The target is a KTSC domain-containing protein from an Acidobacteriota bacterium.

Target sequence: MRLGTVTGSSLIKKVGFLGSQASQGTLRIEFYDTTLDFQKVPYQILRGLVTAKDKSAYYFKHIYGKFDYKEI

Starting nanobody, numbered sequentially along the chain: QVQLVESGGGLVQTGGSLRLSCAASGRTSSIAAVGWFRQAPGKEREFVSSIYWSDGRTFYANSVKGRFTISRDNAKNTVYLQMNSLKAEDTAVYYCAARRNNYGMRSHPRFYDYWGQGTQVTVSS

Predicted starting complex, target first:
Amino acid sequence: MRLGTVTGSSLIKKVGFLGSQASQGTLRIEFYDTTLDFQKVPYQILRGLVTAKDKSAYYFKHIYGKFDYKEI
Amino acid sequence: QVQLVESGGGLVQTGGSLRLSCAASGRTSSIAAVGWFRQAPGKEREFVSSIYWSDGRTFYANSVKGRFTISRDNAKNTVYLQMNSLKAEDTAVYYCAARRNNYGMRSHPRFYDYWGQGTQVTVSS
Repeated sequence: MRLGTVTGSSLIKKVGFLGSQASQGTLRIEFYDTTLDFQKVPYQILRGLVTAKDKSAYYFKHIYGKFDYKEI
Repeated sequence: QVQLVESGGGLVQTGGSLRLSCAASGRTSSIAAVGWFRQAPGKEREFVSSIYWSDGRTFYANSVKGRFTISRDNAKNTVYLQMNSLKAEDTAVYYCAARRNNYGMRSHPRFYDYWGQGTQVTVSS
């Protein structure tokens, strides 16, 4: 999975996505001290995260507690 | 709701030891991890140590590794921080914090839902 560096967050360094735009996929979020793979994530969540002005706020509103995850 | 109460702070000389306690009450079954943070005057609150509730894994800031040990007593819903070989740089208010899940950074205060009022640790030279 390729990870892209993001700006606009003191918490999130990189994000990546494995899956199709028509379905759900794995969203990888690299924080500064851990990396999580969120399971069965709609592509629209990735787009929202990447385009948000405050990515940390977006994370807490739309991703935090919403999807199963694995620690990498 | 979870309430956290710290105790065990005080004044100690360089090279000495203290043991901090964090007693949890309320809906303690919702706790996923407990951490210790500290804040010195004029500085940001920084991570010290944490322990995962489910499997007991422990994590430490590099500045305290080998000197501090976090542990828990499930029967008492209490977490301990044993602080050995204390240095002047360890002087701070120490906060116990609890989080309901592990969705994110383990060392950032924003991921912790409940906080104690803090206990002062002062290390004199």

All structures and binding effects described here are computed predictions, not measurements.

The first design mutates binder Asn101 to Ser and Tyr103 to Pro, both in CDR3. Asn101 hydrogen-bonds to target Tyr64, while Tyr103 lies against target Phe38, Tyr64, Gly65 and Tyr69. The modelled interface improves, and this becomes the baseline. Pro103 keeps the aromatic contacts, Ser101 only grazes the target, and binder Asn102 and Phe111 now meet target Tyr64, suggesting a better-seated loop.

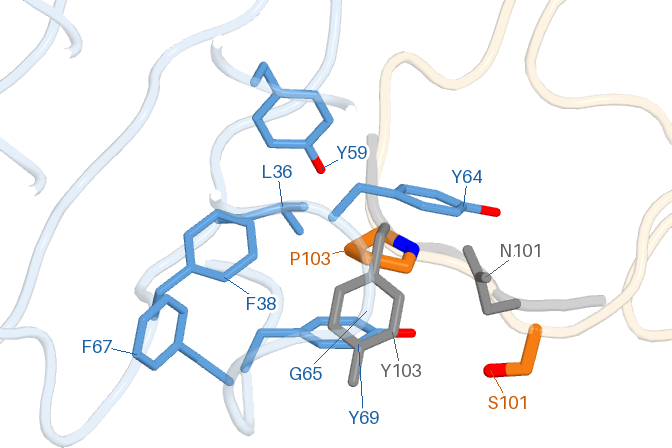
Tyr103 to Pro and Asn101 to Ser near target Phe38, Tyr64 and Tyr69, with old side chains gray, new ones orange and target residues blue. Each close-up shows one of several predicted models, with close polar atoms joined by dashes; the text goes by what most predictions agree on, which may be fewer bonds.

Next, Tyr52 to Arg in CDR2 accompanies Ser101 to Asn and Arg110 to Glu. Tyr52 has no stable contact, Ser101 grazes target Tyr69, and Arg110 rests on target Phe60. Binding is predicted to weaken sharply. No reliable pose emerges, possibly because glutamate covers the Phe60 ring less well than arginine.

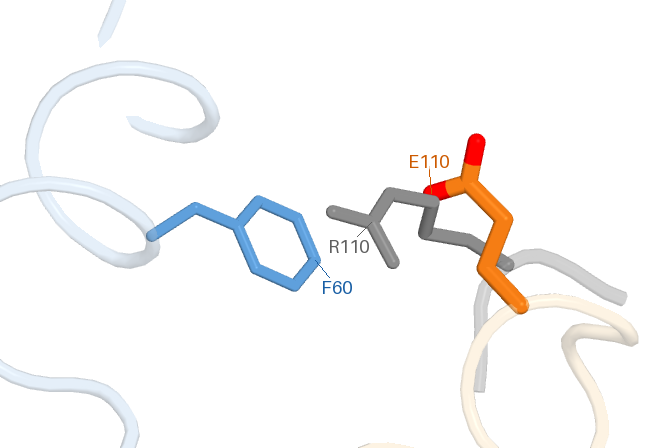
Arg110 to Glu beside target Phe60.

Asn102 to Leu and Pro103 to Glu replace residues that both touch target Tyr64, with Pro103 also reaching Phe38 and Tyr69. The design comes out far behind in the prediction. Its placement is uncertain, leaving no contacts to explain why.

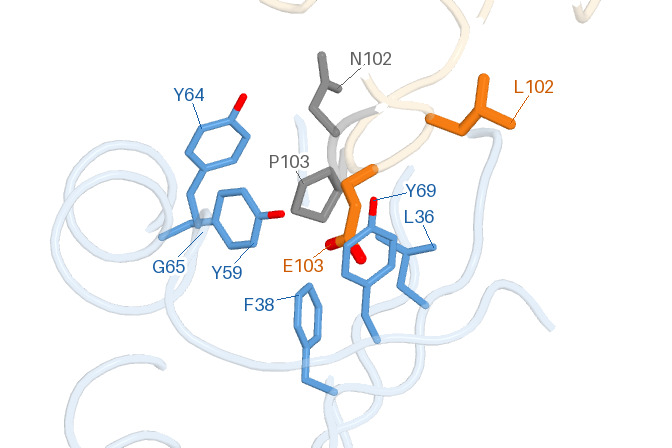
Pro103 to Glu and Asn102 to Leu, overlaid on the baseline pose near target Tyr64 and Tyr69.

Met105 to Trp is paired with Phe111 to Met. Met105 contacts target Leu11, Phe31, Tyr32 and Asp33, and Phe111 contacts target Leu11, Tyr59, Phe60 and Tyr64. A much weaker binder is expected. The complex is poorly defined; tryptophan may be too bulky, or methionine a poor substitute for a ring among aromatic neighbors.

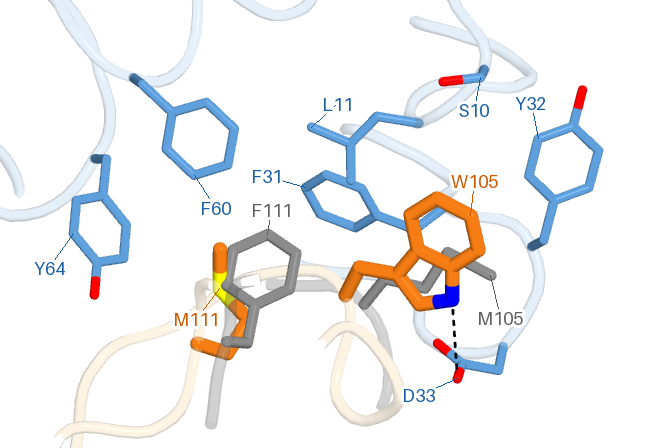
Met105 to Trp and Phe111 to Met near target Leu11, Phe31 and Phe60.

Another design combines Asp55 to Thr, at a CDR2 position without stable contacts, with Asn102 to Leu and Pro103 to Glu, where the old residues touch target Tyr64. It comes out ahead in the prediction and becomes the baseline. Glu103 lies among target Phe38, Tyr59, Tyr64 and Tyr69 and hydrogen-bonds to Tyr59 and the Gly65 backbone, while Leu102 only brushes Tyr69. Thr55 alone separates this design from the earlier Leu102 and Glu103 pair, so it matters in this combination, although it makes no contact that explains its effect.

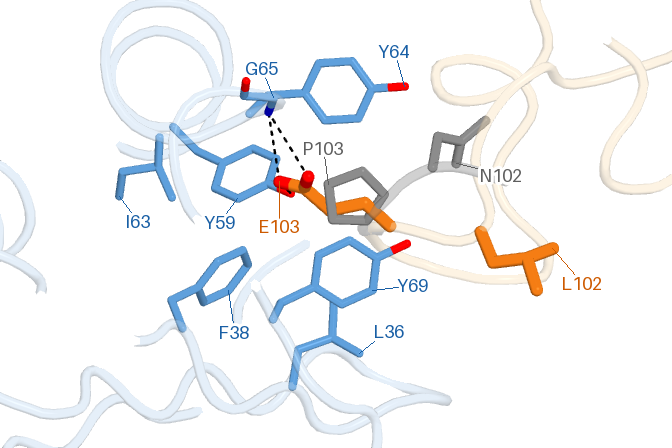
Pro103 to Glu and Asn102 to Leu among target Phe38, Tyr59, Tyr64 and Tyr69.

Ser101 to Gly and Gly104 to Tyr follow. Ser101 skims target Tyr64 and Tyr69, and the Gly104 backbone hydrogen-bonds to target Thr34. The modelled interface deteriorates severely. No dependable arrangement remains, perhaps because position 104 has no room for a ring.

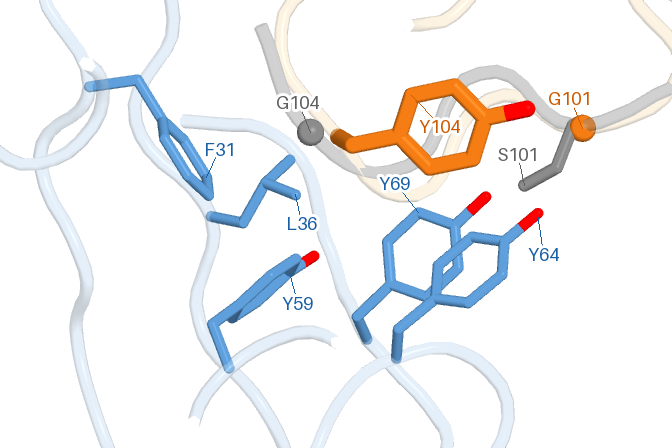
Gly104 to Tyr and Ser101 to Gly near target Leu36, Tyr59 and Tyr64.

Tyr52 to His and Leu102 to Gly alter light contacts with target Glu71 and Tyr69, respectively, while Ser107 to Asp replaces a hydrogen-bond partner of target Asp33. Together they are predicted to weaken binding greatly. The pose is unresolved, and repulsion between the two aspartates is a plausible contributor.

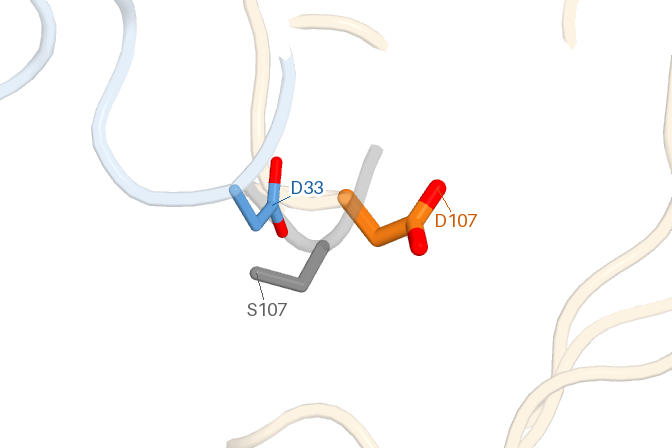
Ser107 to Asp, overlaid on the baseline pose beside target Asp33.

Gly104 to Ala and Met105 to Ile change neighbors that respectively bond to target Thr34 and lie against target Leu11 and Phe31. This design falls far behind in the prediction and cannot be placed reliably. An added methyl group or a branched side chain may crowd this stretch of the loop.

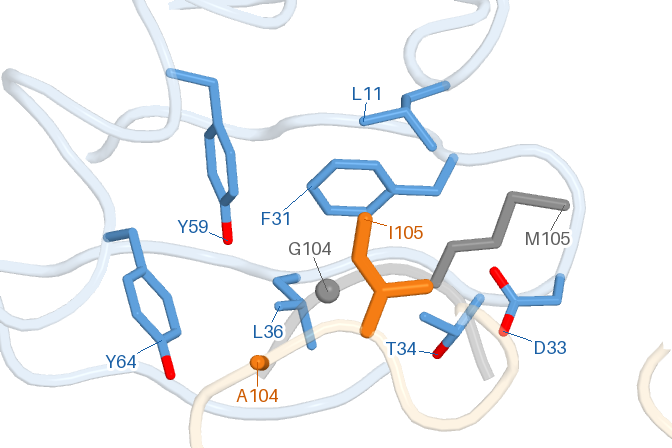
Met105 to Ile and Gly104 to Ala near target Leu11, Phe31 and Thr34.

Leu102 to Ile, Gly104 to Met and Ser107 to Lys affect contacts with target Tyr69, Thr34 and Asp33, respectively. Much weaker binding is expected. No convincing complex forms, suggesting that long side chains fit poorly at 104 or 107, even though lysine complements the charge of Asp33.

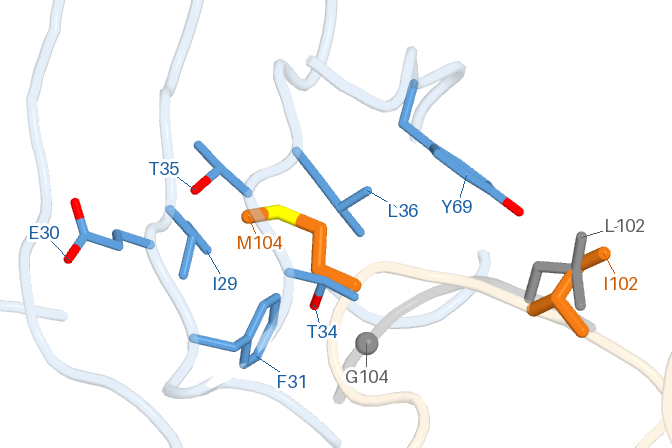
Gly104 to Met and Leu102 to Ile, overlaid on the baseline pose near target Phe31, Thr34 and Tyr69.

The next design carries Ser101 to Trp, Met105 to Gln and Arg110 to His. Ser101 skims target Tyr64 and Tyr69, Met105 covers target Leu11 and Phe31, and Arg110 meets target Phe60. The modelled interface deteriorates badly, leaving the pose uncertain. A polar amide in methionine's largely nonpolar site is one possible cause.

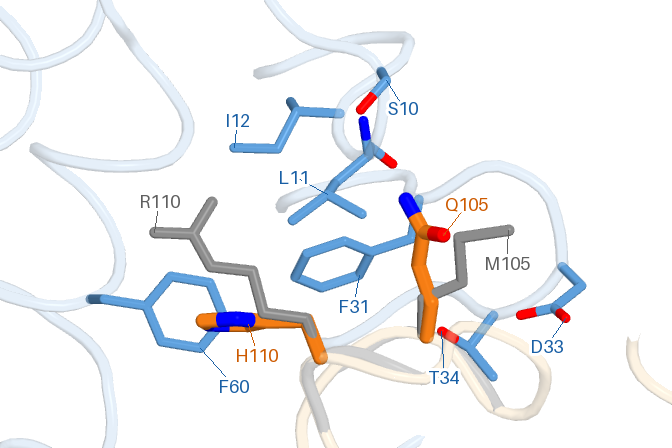
Met105 to Gln and Arg110 to His, overlaid on the baseline pose near target Leu11, Phe31 and Phe60.

Ser101 to Lys changes a marginal contact with target Tyr64 and Tyr69, and Glu103 to Ile replaces the side chain bonded to target Tyr59 and Gly65. The pair is predicted to weaken binding substantially. Both new residues touch Tyr64, but glutamate's side-chain hydrogen bonds disappear and binder Phe111 loses Tyr64. Nonpolar packing at 103 may not make up for those losses.

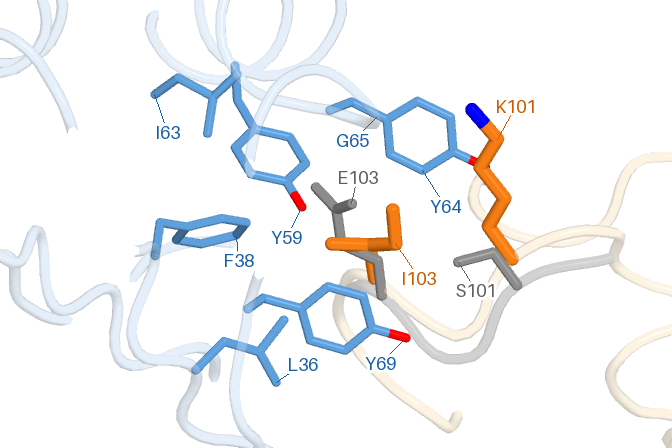
Glu103 to Ile and Ser101 to Lys near target Leu36, Tyr59 and Tyr64.

Met105 to Trp, Arg106 to Tyr and Phe111 to Ile come next. Met105 and Phe111 both touch target Leu11, while Arg106 hydrogen-bonds to target Asp33 and forms a salt bridge with target Glu71. The design is expected to be a far weaker binder. It has no settled pose, which could reflect the lost charge or reshaped hydrophobic contacts.

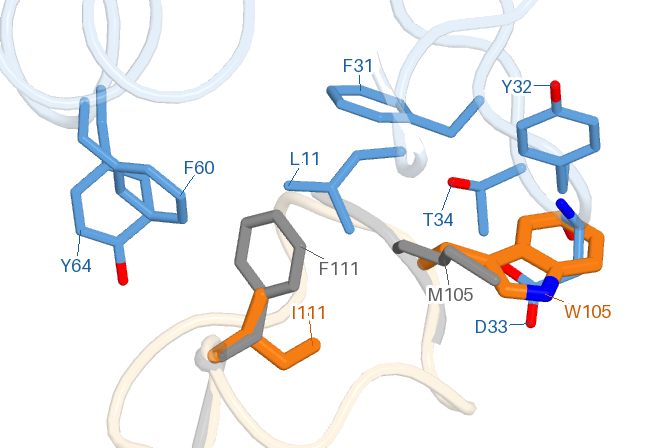
Met105 to Trp and Phe111 to Ile, overlaid on the baseline pose near target Leu11, Phe31 and Phe60.

Ser107 to Lys and Phe111 to Leu replace a partner of target Asp33 and the ring against target Tyr59, Phe60 and Tyr64. The prediction puts this design far behind, without a trustworthy pose. Lysine may not reproduce serine's short hydrogen bond, and leucine may underfill the aromatic site.

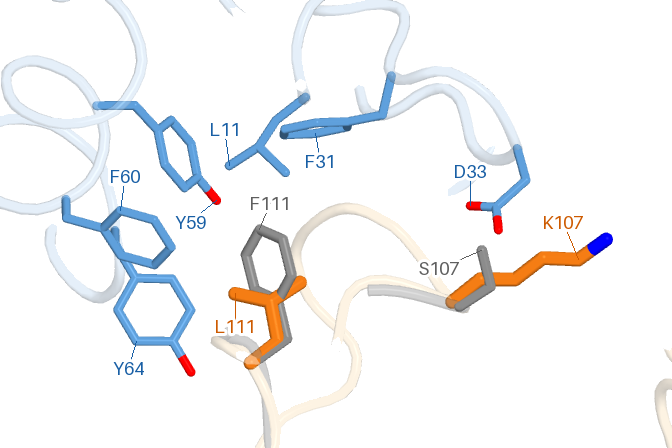
Phe111 to Leu and Ser107 to Lys, overlaid on the baseline pose near target Asp33, Tyr59 and Phe60.

Ser107 to Arg, facing target Asp33, is combined with His108 to Phe, facing target Leu11. The modelled interface deteriorates markedly. Arg107 gains a salt bridge with Asp33 and Phe108 keeps the Leu11 contact, but binder Glu103 loses its hydrogen bonds to target Tyr59 and Tyr69. The larger residues seem to shift the loop at a cost elsewhere.

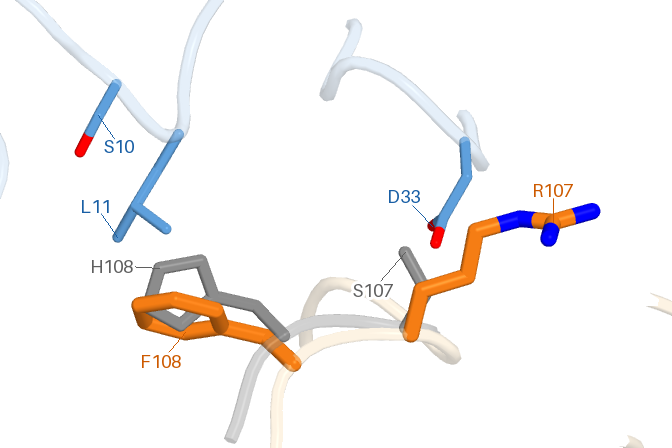
Ser107 to Arg and His108 to Phe near target Ser10, Leu11 and Asp33.

Gly104 to Tyr, Arg106 to Ser and Arg110 to Trp involve the bond to target Thr34, the salt bridge with Glu71 and the contact with Phe60, respectively. Predicted binding weakens greatly, and no clear pose remains. Crowding at 104 and the missing salt bridge could both contribute.

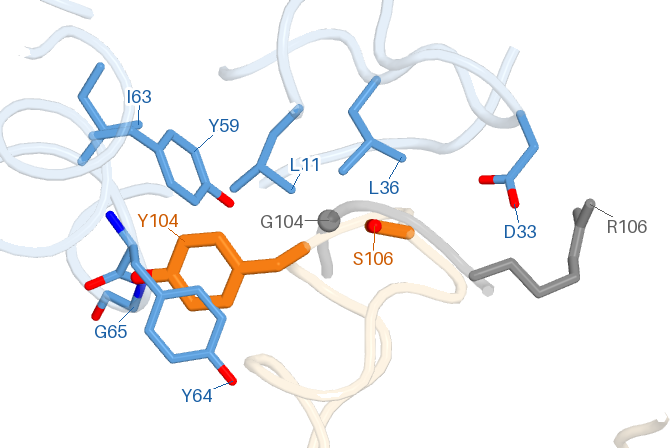
Arg106 to Ser and Gly104 to Tyr, overlaid on the baseline pose near target Asp33, Leu36 and Tyr59.

Glu103 to Asp shortens the side chain bonded to target Tyr59 and Gly65, while Ser107 to Asn enlarges one bonded to target Asp33. This design comes out far behind in the prediction. Asp103 keeps Gly65 but loses Tyr59, and neither Asn107 nor binder Arg106 hydrogen-bonds to Asp33. Side-chain length appears to matter even when polarity is preserved.

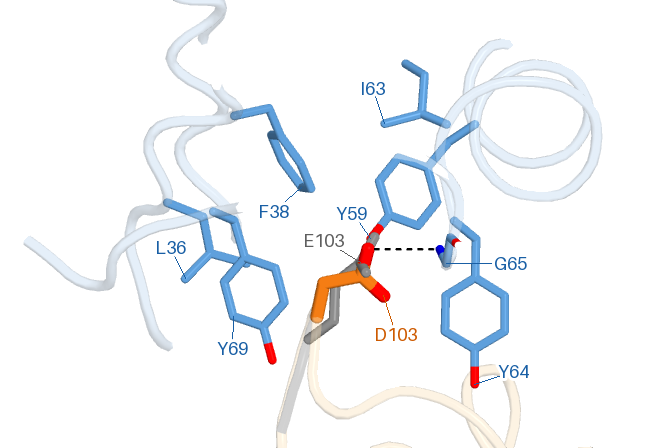
Glu103 to Asp near target Tyr59, Gly65 and Tyr69.

Leu102 to Ile, Glu103 to Gln and Phe111 to Leu are made together. Leu102 brushes target Tyr69, and the other two both lie against target Tyr59 and Tyr64. A much weaker binder is expected. Ile102 rests on Tyr69, but Gln103 loses target Phe38 and its side-chain bond to Tyr59, and Leu111 retains only target Leu11 and Phe60. Poorer coverage of the aromatic surface is a likely reason.

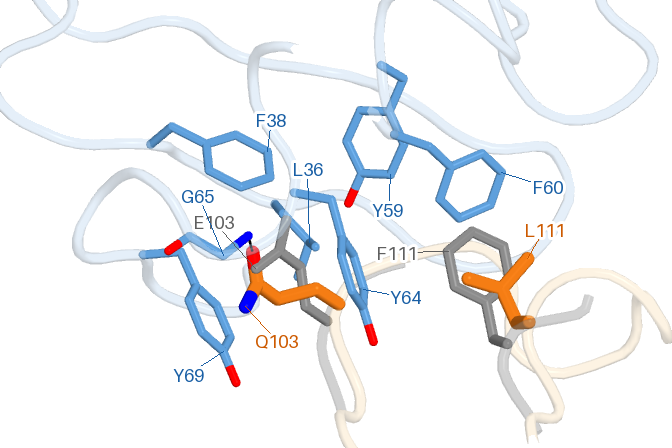
Glu103 to Gln and Phe111 to Leu near target Phe38, Tyr59, Phe60 and Tyr64.

Tyr52 to Phe removes the hydroxyl from a residue grazing target Glu71, and Asp113 to Val changes a CDR3 residue without stable contacts. The mutations are predicted to strengthen binding and enter the baseline. Neither new residue touches the target consistently, but binder His108 gains a hydrogen bond to target Ser10, so the benefit may be indirect.

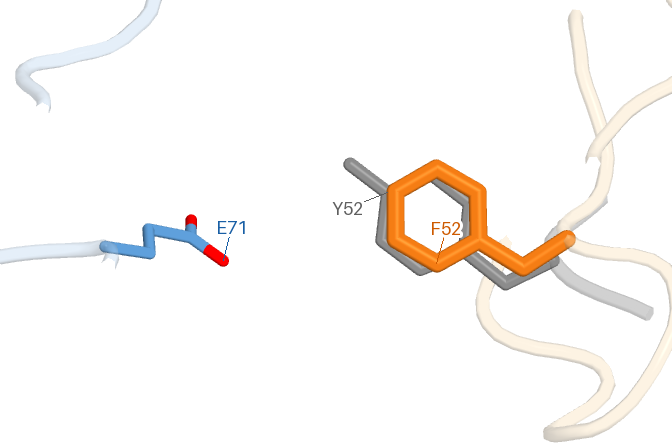
Tyr52 to Phe near target Glu71.

Glu103 to Tyr, Gly104 to Ala and Ser107 to Gly are then introduced. Glu103 bonds to target Tyr59 and Gly65, Gly104 lightly touches target Phe31, Thr34, Leu36 and Tyr59, and Ser107 bonds to target Asp33. The modelled interface deteriorates sharply. The binder has no reliable placement, plausibly through added bulk and lost hydrogen bonds.

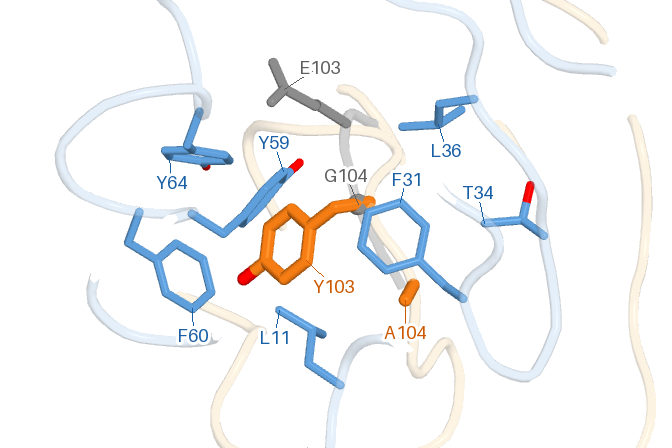
Glu103 to Tyr and Gly104 to Ala near target Thr34, Leu36 and Tyr59.

The best design overall carries Tyr52 to Phe, Asp55 to Thr, Asn101 to Ser, Asn102 to Leu, Tyr103 to Glu and Asp113 to Val. Its interface is confidently modelled, and it is expected to be a far stronger binder than the starting nanobody.

Final sequence: QVQLVESGGGLVQTGGSLRLSCAASGRTSSIAAVGWFRQAPGKEREFVSSIFWSTGRTFYANSVKGRFTISRDNAKNTVYLQMNSLKAEDTAVYYCAARRSLEGMRSHPRFYVYWGQGTQVTVSS

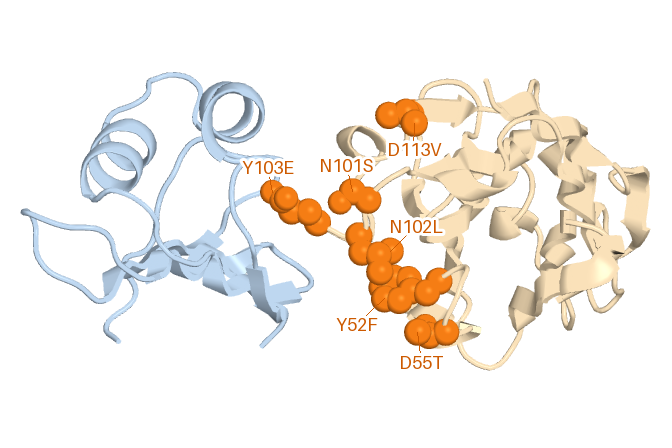
The final complex, with the target pale blue, the binder pale orange and side chains that differ from the start as orange spheres.

The predictions favor a CDR3 that covers the target's aromatic surface while meeting its polar groups at the right distance. Glutamate at binder position 103, in the company of Thr55, reaches target Tyr59 and the Gly65 backbone. Flexible, nonpolar Met105 suits target Leu11 and Phe31, and aromatic Phe111 spans target Leu11, Tyr59, Phe60 and Tyr64. Binder Arg106 and the small Ser107 hold target Asp33, while binder Arg57 and Arg106 pair with target Glu71. Binder His108 meets target Ser10 and Leu11, and binder Arg110 covers target Phe60.

The predictions disfavor added bulk at binder positions 104 and 107, a shorter or uncharged replacement for Glu103, loss of the ring at 111, and the substitutions tried at 105, 106 and 110. Because these mutations come in groups, the individual preferences remain inferences. Every predicted gain leaves binder residues 104 to 111 intact and changes the positions around them.